Substitutions in a minibinder against an ABC transporter ATP-binding protein

The target was an ABC transporter ATP-binding protein from Negativicutes.

Target sequence: MITTKNLSFAYPGKSPVFRNLSLTFKNEFNVIIGPNAAGKSTFLKCLFHLLSPSGRFFYGNRDITNITLKERIALMAYLPQEEISSLNLTVFETVLLGRLPYLNWHITKEDASCVMKILETLHISHLAQTSFSSLSGGQQKLVSIAQTLVRKPKVLLMDEPTNSLDLQKQLELCEIIKEITRHHHIGFIVVLHDLNLAARFGDRVFVFDGNGGIYNQGSPEEVFTENLLKDVYGVHAEIRQDQTGIPVIIPHMSVRTLHEHIPV

Starting binder sequence: DDDDDDDEADEFLEDFYKRQKKLLKLLEIIEKELEKDGSEDILDVLKEVVEELKDDGEPDIVEEFGLDNEAGIRNFAKAISHVLGI

Here is the predicted structure of the unmutated complex.
């Protein structure tokens, strides 16, 4: 599990993006939500050491604040929001690139088996010999996720992995993440935009408040309240429960009166 | 039959052998150039690798992996950067 202690970050010459975040992410489906520009993507980049915050990081009891690049990519993988849409590689080859730090300049039977197992888990093994560039955007996203999984990280950081996916693929991806957390001891830290996906699939939800802090954290049932939607998102919303007790967020309207901003 | 799963994996590896050998050669050259320069710029390294492959009479590797144009080089460099975390 990943722990932060007094994590703070600001871009050079700018106000802090966040301050004094002390958070614990267990080996489960952790979800980060919050308004745009709340620092969610910046926070993931700090966890992956692409940006240099103040404060400390731990994996279990191990201080990982100053680990080497080699140690970092052995521990964790990062799926950025940015997409790569055109590679002249097959799906198999694209996923195999994720093994690059471990290749000894020949493909082993184990490497090939690992790639095929991951493709089967994501329901895209039939695409293994297909050109990556010929895939839909959603299929390319799944291949990119396979690429991060194939090196067997302990923690996987994903920045809005459901964007550009249709509803079916969004649900399938979240179900796959839940299954992987149960069976493979991989912790996920995932920025989600869709509140109902976060409520249905998140084991623990972390709400960035947009002011450099955390509004609340906990199970979906503890976190998703009408006050959260009003205070953090600026919307009036109804929170219901489905038959299994999972929160369902029904947004109604902005807290701002639109008529006051339209001259007549 | 006691080795059916092993035989299927071996055939799979053999079917990929020709193209995969070229891919691994390309990746080996990229890694060598990265270590040599200590460079943080994967794009510049990849451009040098492409020119080296053309000069050494291996333009088939360049063409086969779509590195014969700037967009292809840029996308491949980005993929390598994502994998290496840089």
């Amino acid at each position: 599990m990943i722990t932060t202690k007094n994590l703070s970050f600001a871009y050079p010459g700018k106000s802090p993006v966040f301050r004094n975040l002390s958070l614990t992410f267990k080996n489960e489906f952790n979800v980060i939500i919050g308004p745009n520009a709340a620092g969610k993507s910046t926070f993931l980049k700090c966890l992956f050491h692409l940006l240099s915050p103040s404060g400390r990081f731990f994996y279990g009891n191990r201080d990982i604040t100053n680990i080497t690049l080699k140690e970092r990519i052995a521990l964790m993988a990062y799926l950025p929001q940015e997409e790569i849409s055109s590679l002249n590689l097959t799906v198999f080859e694209t996923v195999l690139l994720g093994r690059l730090p471990y290749l000894n300049w020949h493909i082993t039977k184990e490497d090939a088996s690992c790639v095929m197992k991951i493709l089967e888990t994501l329901h895209i093994s039939h695409l293994a010999q297909t050109s990556f560039s010929s895939l839909s955007g959603g299929q390319q996203k799944l291949v990119s996720i396979a690429q991060t999984l194939v090196r067997k990280p302990k923690v996987l950081l994903m920045d809005e992995p459901t964007n550009s996916l249709d509803l079916q693929k969004q649900l399938e991806l979240c179900e796959i993440i839940k299954e992987i957390t149960r069976h493979h001891h991989i912790g996920f830290i995932v920025v989600l935009h869709d509140l109902n996906l976060a409520a249905r699939f998140g084991d623990r939800v972390f709400v960035f408040d947009g002011n450099g802090g955390i509004y609340n954290q906990g199970s979906p049932e503890e976190v998703f309240t009408e006050n959260l939607l009003k205070d953090v998102y600026g919307v009036h919303a109804e929170i219901r429960q489905d038959q299994t007790g999972i929160p369902v967020i029904i947004p109604h309207m902005s807290v701002r009166t639109l008529h006051e901003h339209i001259p007549v | 039959d006691d080795d059916d799963d092993d035989d299927e994996a071996d055939e799979f590896l053999e079917d990929f052998y020709k193209r995969q050998k070229k891919l691994l050669k390309l990746l080996e050259i990229i890694e060598k150039e990265l270590e040599k320069d200590g460079s943080e710029d994967i794009l510049d390294v990849l451009k040098e690798v492409v020119e080296e492959l053309k000069d050494d009479g291996e333009p088939d590797i360049v063409e086969e992996f779509g590195l014969d144009n700037e967009a292809g080089i840029r996308n491949f460099a980005k993929a390598i950067s994502h994998v290496l975390g840089i």

All structures and effects described here are model predictions, and none was tested by experiment.

The first variant combined p.Glu28Arg in binder helix 1 with p.Phe65Trp in helix 3, and ranked worse than the starting design. Glu28 had rested against target Trp105; arginine also reached target Leu103 and Asn104, hydrogen bonding to the Leu103 backbone. Trp65 kept the contact with target Leu89 and added a hydrogen bond to Glu93. However, binder Arg19 lost its hydrogen bond to the backbone of target Asn88, so the gains may have come at the expense of an existing interaction. The starting design remained the template for further substitutions.

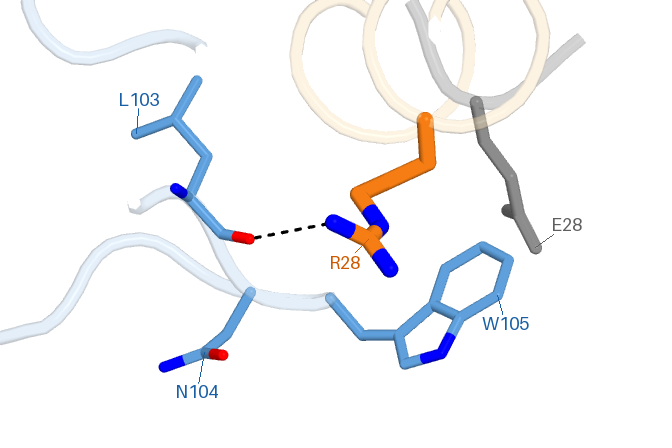
Close-up of p.Glu28Arg with target Leu103, Asn104 and Trp105, showing the old side chain in gray, the new one in orange and target residues in blue. Dashes in these pictures mark polar contacts in a single prediction; the text follows the consensus of the predictions, so the two can differ.

In helix 4, p.Phe76Met was predicted to be tolerated. Methionine met target Leu89 as phenylalanine had, suggesting that a flexible hydrophobic side chain could stand in for the ring, although binder Leu27 lost contact with target Leu97. The template kept Phe76.

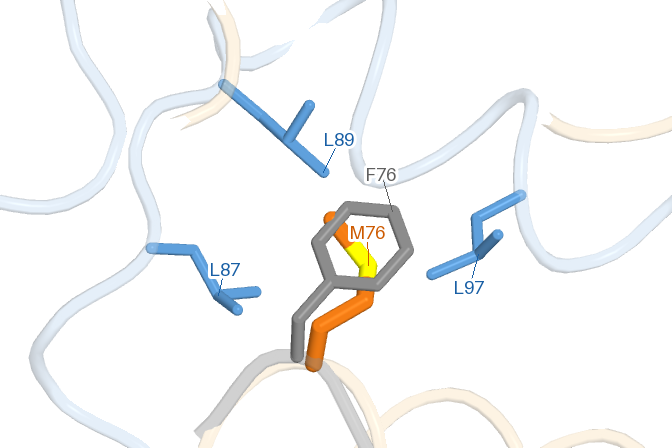
Close-up of p.Phe76Met with target Leu87, Leu89 and Leu97.

With p.Glu31Asp in helix 1, the modelled interface improved. Glutamate had only grazed target Trp105, and the shorter aspartate, which carries the same charge, made no persistent contact with the target. The contacts did not explain the gain. This variant became the template.

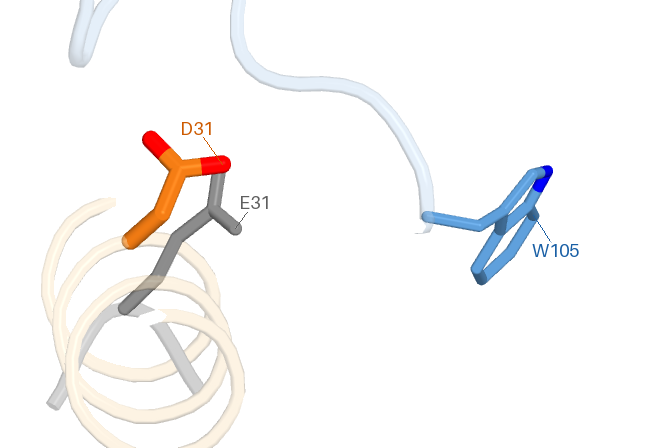
Close-up of p.Glu31Asp with target Trp105.

The helix 1 pair p.Phe16Glu and p.Leu27Pro was predicted to impair binding severely. In the template, Phe16 touched target Gln129, and Leu27 lay against target Leu97, Leu100 and Leu103. The variant could not be placed reliably on the target. Proline lacks the backbone hydrogen needed for helical hydrogen bonding and probably disturbed the helix at this hydrophobic patch, though the new charge at position 16 may also have contributed. Both substitutions were dropped.

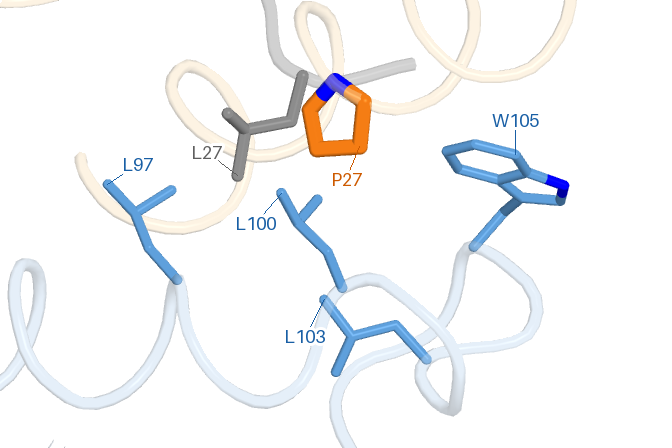
Close-up of p.Leu27Pro with target Leu97, Leu100, Leu103 and Trp105.

The single substitution p.Leu23Glu, in helix 1, ranked far worse. Leu23 had leaned against target Glu93, with target Leu89, Leu96 and Leu97 nearby. No reliable arrangement of the complex emerged with glutamate. A likely reason was that it put a negative charge beside another one, in surroundings too hydrophobic to solvate it. Leu23 was retained.

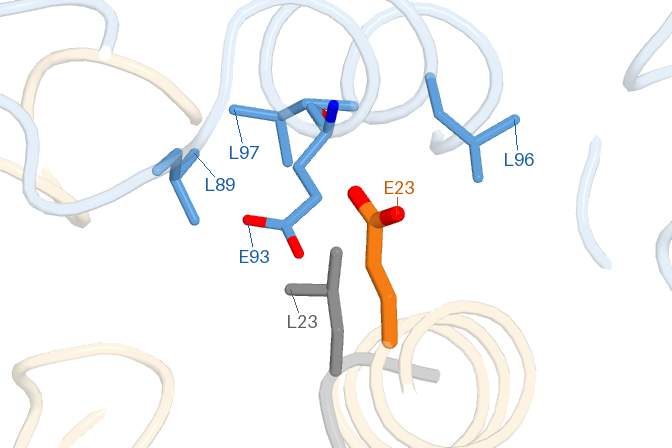
Close-up of p.Leu23Glu with target Leu89, Glu93, Leu96 and Leu97.

Together, p.Gln20Leu in helix 1 and p.Ala79Met in helix 4 were predicted to stabilize the complex. Gln20 had hydrogen bonded to target Glu93 and touched Ile107; leucine gave up that bond and settled against target Phe92 and Ile107. Ala79 had contacted only target Leu87, whereas the longer methionine also reached Ile84. Elsewhere, binder Leu23 gained target Leu89, and binder Ile80 gained target Leu97. Broader hydrophobic contact plausibly outweighed the lost hydrogen bond, but neither substitution could be credited alone. Both entered the template.

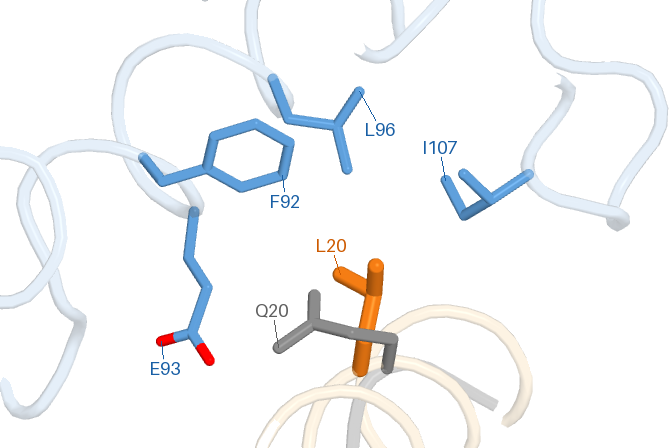
Close-up of p.Gln20Leu with target Phe92, Glu93, Leu96 and Ile107.

When p.Leu20Val was combined with p.Phe65Trp, the modelled interface deteriorated. Valine still touched target Phe92 and Ile107, tryptophan still touched target Leu89, and binder Tyr17 even gained contacts with target Ile107 and Ala112. The contacts therefore offered no clear explanation. Valine is shorter than leucine and less suited to a helix, while Trp65 had now appeared in two poorer variants, so either could have been responsible. The template was unchanged.

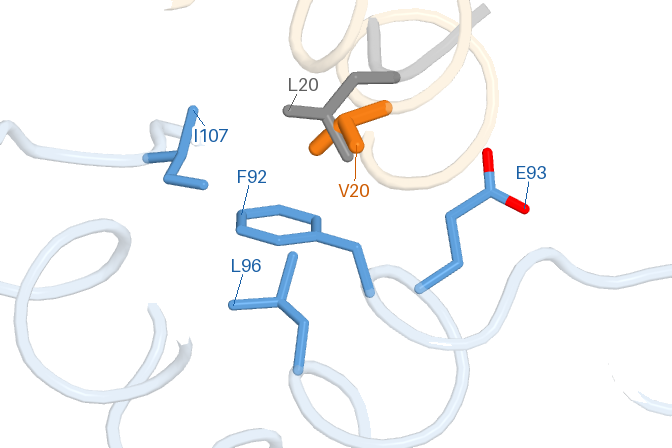
Close-up of p.Leu20Val with target Phe92, Glu93, Leu96 and Ile107.

A variant carrying p.Leu24Ile and p.Glu28His, a turn apart in helix 1, ranked about level with the template. Leu24 had contacted target His106 and Ile107; isoleucine kept Ile107 and exchanged His106 for Trp105. His28 lay against target Trp105 much as glutamate had. This target loop appeared to accept modest changes in shape and charge. Neither substitution was carried forward.

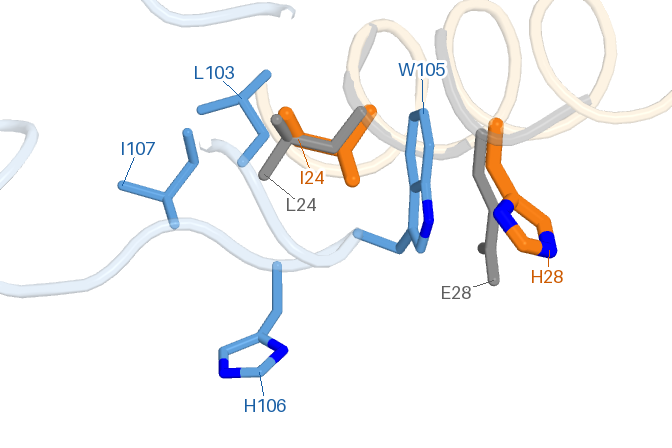
Close-up of p.Leu24Ile and p.Glu28His with target Leu103, Trp105, His106 and Ile107.

In helix 4, p.Asn75Arg with p.Val83Trp was predicted to be highly damaging. Asn75 had touched target Ile84 and hydrogen bonded to the backbone of Ser86. Val83 had nestled against target Leu97, Gly98 and Gln147, with its backbone hydrogen bonded to Arg151. The variant yielded no dependable placement. Tryptophan was probably too bulky for a site where the binder approached a helical glycine so closely, and arginine may have been too long to reproduce the asparagine's bond. Their effects could not be separated, and both were discarded.

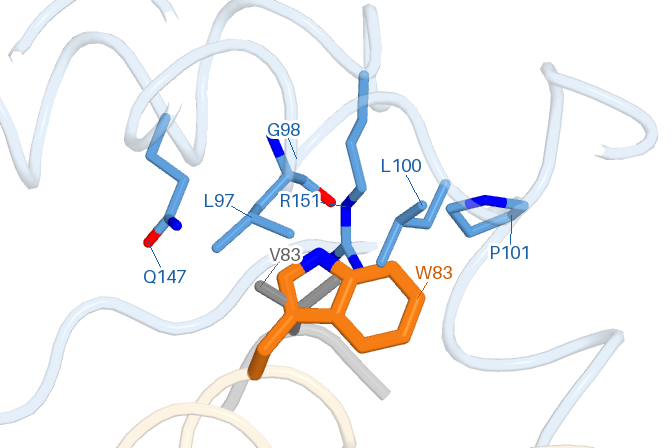
Close-up of p.Val83Trp with target Leu97, Gly98, Leu100, Pro101, Gln147 and Arg151.

The combination of p.Asp31Phe in helix 1 and p.His82Arg in helix 4 was predicted to improve binding. In the current template, Asp31 had come to rest against target Trp105; phenylalanine contacted both Trp105 and Leu100, offering a nonpolar ring to two hydrophobic side chains. Arg82 preserved the histidine's contacts with target Pro80 and Ile84 and added a hydrogen bond to the backbone of target Glu82. The bond from the binder Val83 backbone to target Arg151 was lost. Either new interaction might have accounted for the gain, and the pair was adopted into the template.

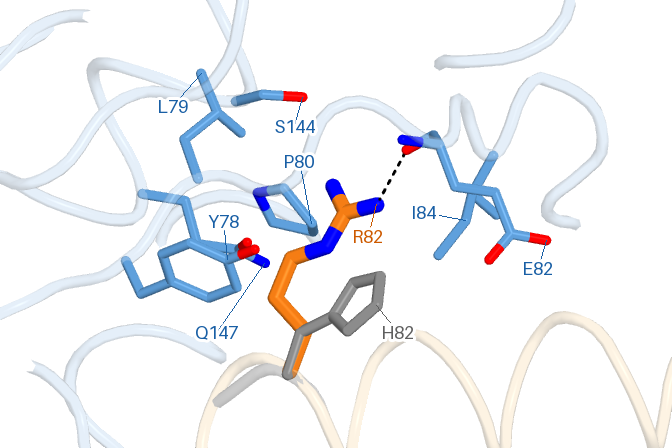
Close-up of p.His82Arg with target Tyr78, Leu79, Pro80, Glu82, Ile84, Ser144 and Gln147.

Introducing p.Glu28Gln in helix 1 with p.Gly72Lys in helix 4 left the ranking essentially unchanged. Glutamine maintained the contact with target Trp105, again suggesting that position 28 did not need a negative charge. Gly72 had made no lasting target contact, while lysine reached target Asn88 and hydrogen bonded to it, with no evident overall benefit. The template stayed as it was.

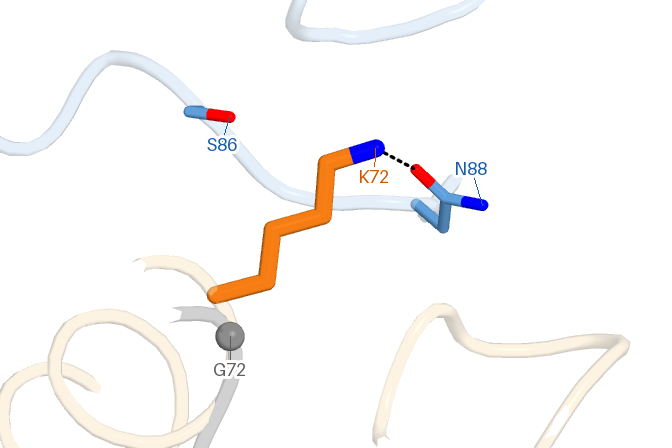
Close-up of p.Gly72Lys with target Ser86 and Asn88.

The substitutions p.Asp4Pro, in the N-terminal tail, and p.Ala71Glu, in helix 4, were predicted to be neutral together. Position 4 had no regular target contact with either residue. Ala71 had none either, and glutamate merely brushed target Ser86. Both positions seemed too peripheral to matter much, and neither substitution was kept.

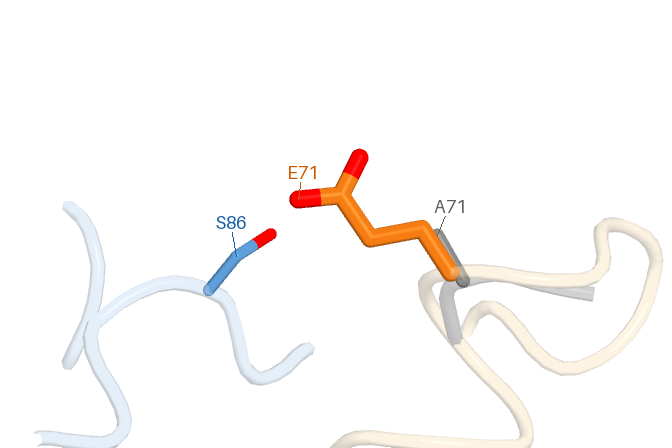
Close-up of p.Ala71Glu with target Ser86.

Pairing p.Phe16Ala in helix 1 with p.Ile86Leu at the C-terminus made little difference to the modelled interface. Phe16 had contacted target Phe92 and Gln129, whereas alanine retained only a faint contact with Gln129. Leu86 met target Leu69 just as isoleucine had. The ring at position 16 thus appeared dispensable here, which pointed toward Pro27 or the introduced charge as the problem in the earlier p.Phe16Glu variant. The template kept Phe16 and Ile86.

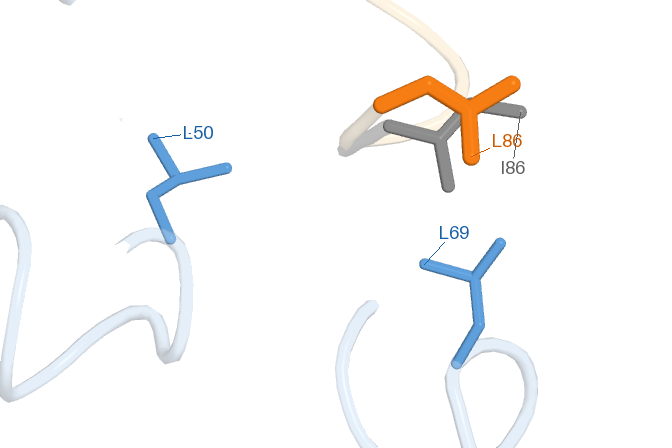
Close-up of p.Ile86Leu with target Leu50 and Leu69.

At the N-terminus, p.Asp1Ser ranked about the same as the template. Neither residue engaged the target consistently. Binder Phe31 lost its contact with target Leu100, a change with no obvious link to this substitution. Asp1 was retained.

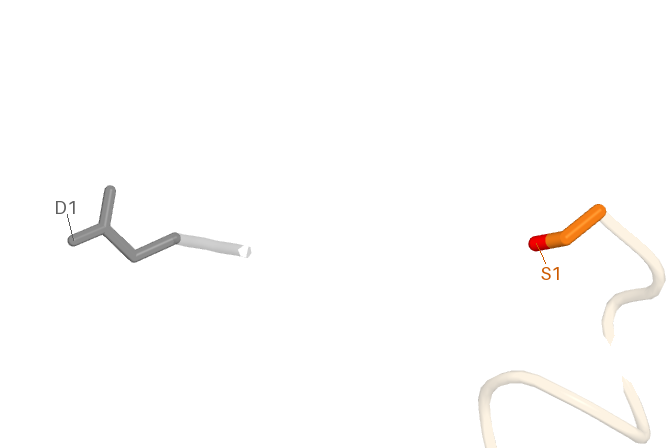
Close-up of p.Asp1Ser, with the old binder laid onto the new pose and no target residue near enough to draw.

On its own, p.Gly72Lys was predicted to be tolerated, with no advantage. Lysine again touched target Asn88 and formed a hydrogen bond that glycine could not. At the edge of an interface, such a bond competes with water and restricts a flexible side chain, which may explain why it added so little. It was not carried forward.

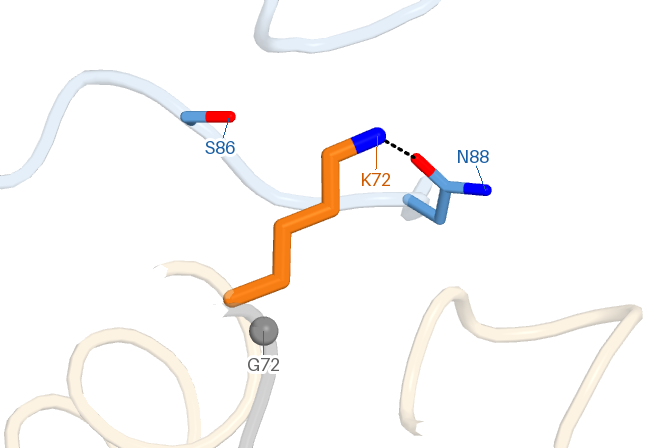
Close-up of p.Gly72Lys alone, with target Ser86 and Asn88.

In helix 3, p.Phe65Leu was predicted to destabilize the complex. Phenylalanine had sat firmly against target Leu89, but leucine only skimmed Leu89 and Asn88, probably because it was too short to fill the space. Both variants with the larger tryptophan had also ranked worse, though each carried a second substitution. Phe65 stayed in the template.

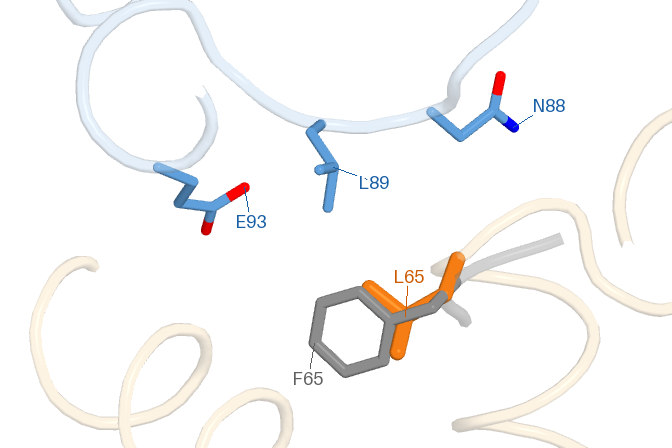
Close-up of p.Phe65Leu with target Asn88, Leu89 and Glu93.

The best design overall carried p.Gln20Leu, p.Glu31Phe (by way of aspartate), p.Ala79Met and p.His82Arg. It ranked far better than the starting design, and its interface was predicted with confidence.

Final binder sequence: DDDDDDDEADEFLEDFYKRLKKLLKLLEIIFKELEKDGSEDILDVLKEVVEELKDDGEPDIVEEFGLDNEAGIRNFAKMISRVLGI

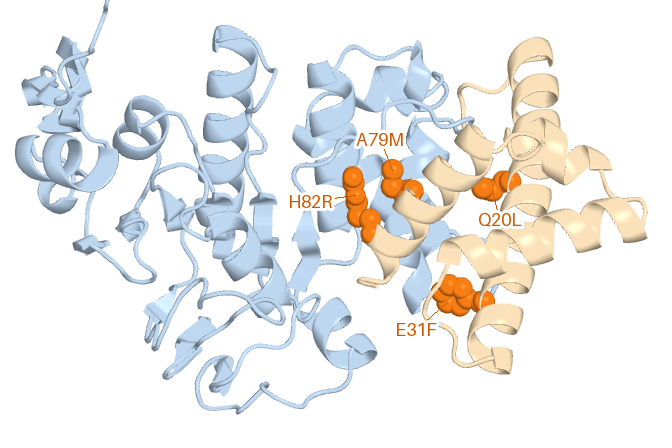
The final complex, with the target in pale blue, the binder in pale orange and side chains that differ from the start as orange spheres.

Overall, the predictions favored a binder that covered the target's hydrophobic surface with well-fitted nonpolar side chains from helices 1 and 4. Binder Leu23, Phe65 and Phe76 gathered around target Leu89, with phenylalanine preferred at position 65 and methionine acceptable at 76. Binder Leu27, Ile80, the compact Val83 and Leu84 covered target Leu97 and Leu100 between them. Leucine at position 20 against target Ile107, methionine at 79 against target Ile84 and Leu87, and phenylalanine at 31 against target Leu100 and Trp105 were also favored, although each arrived as part of a pair.

Polar contacts bordered this surface. Binder Arg19 and Lys78 formed salt bridges with target Glu93 and Glu82, respectively, while binder Arg19, Asn75 and Arg82 hydrogen bonded to the target backbone at Asn88, Ser86 and Glu82. Of these, only Arg82 was introduced during the run, and none was tested in isolation. Binder positions 16, 24, 28, 71, 72 and 86 and the N-terminal tail accepted some variation without gain.

The predictions argued most directly against a negative charge at binder position 23 and against shrinking Phe65 to leucine. On the evidence of paired substitutions, they also disfavored proline at position 27, tryptophan at 65, and larger side chains at 75 and 83.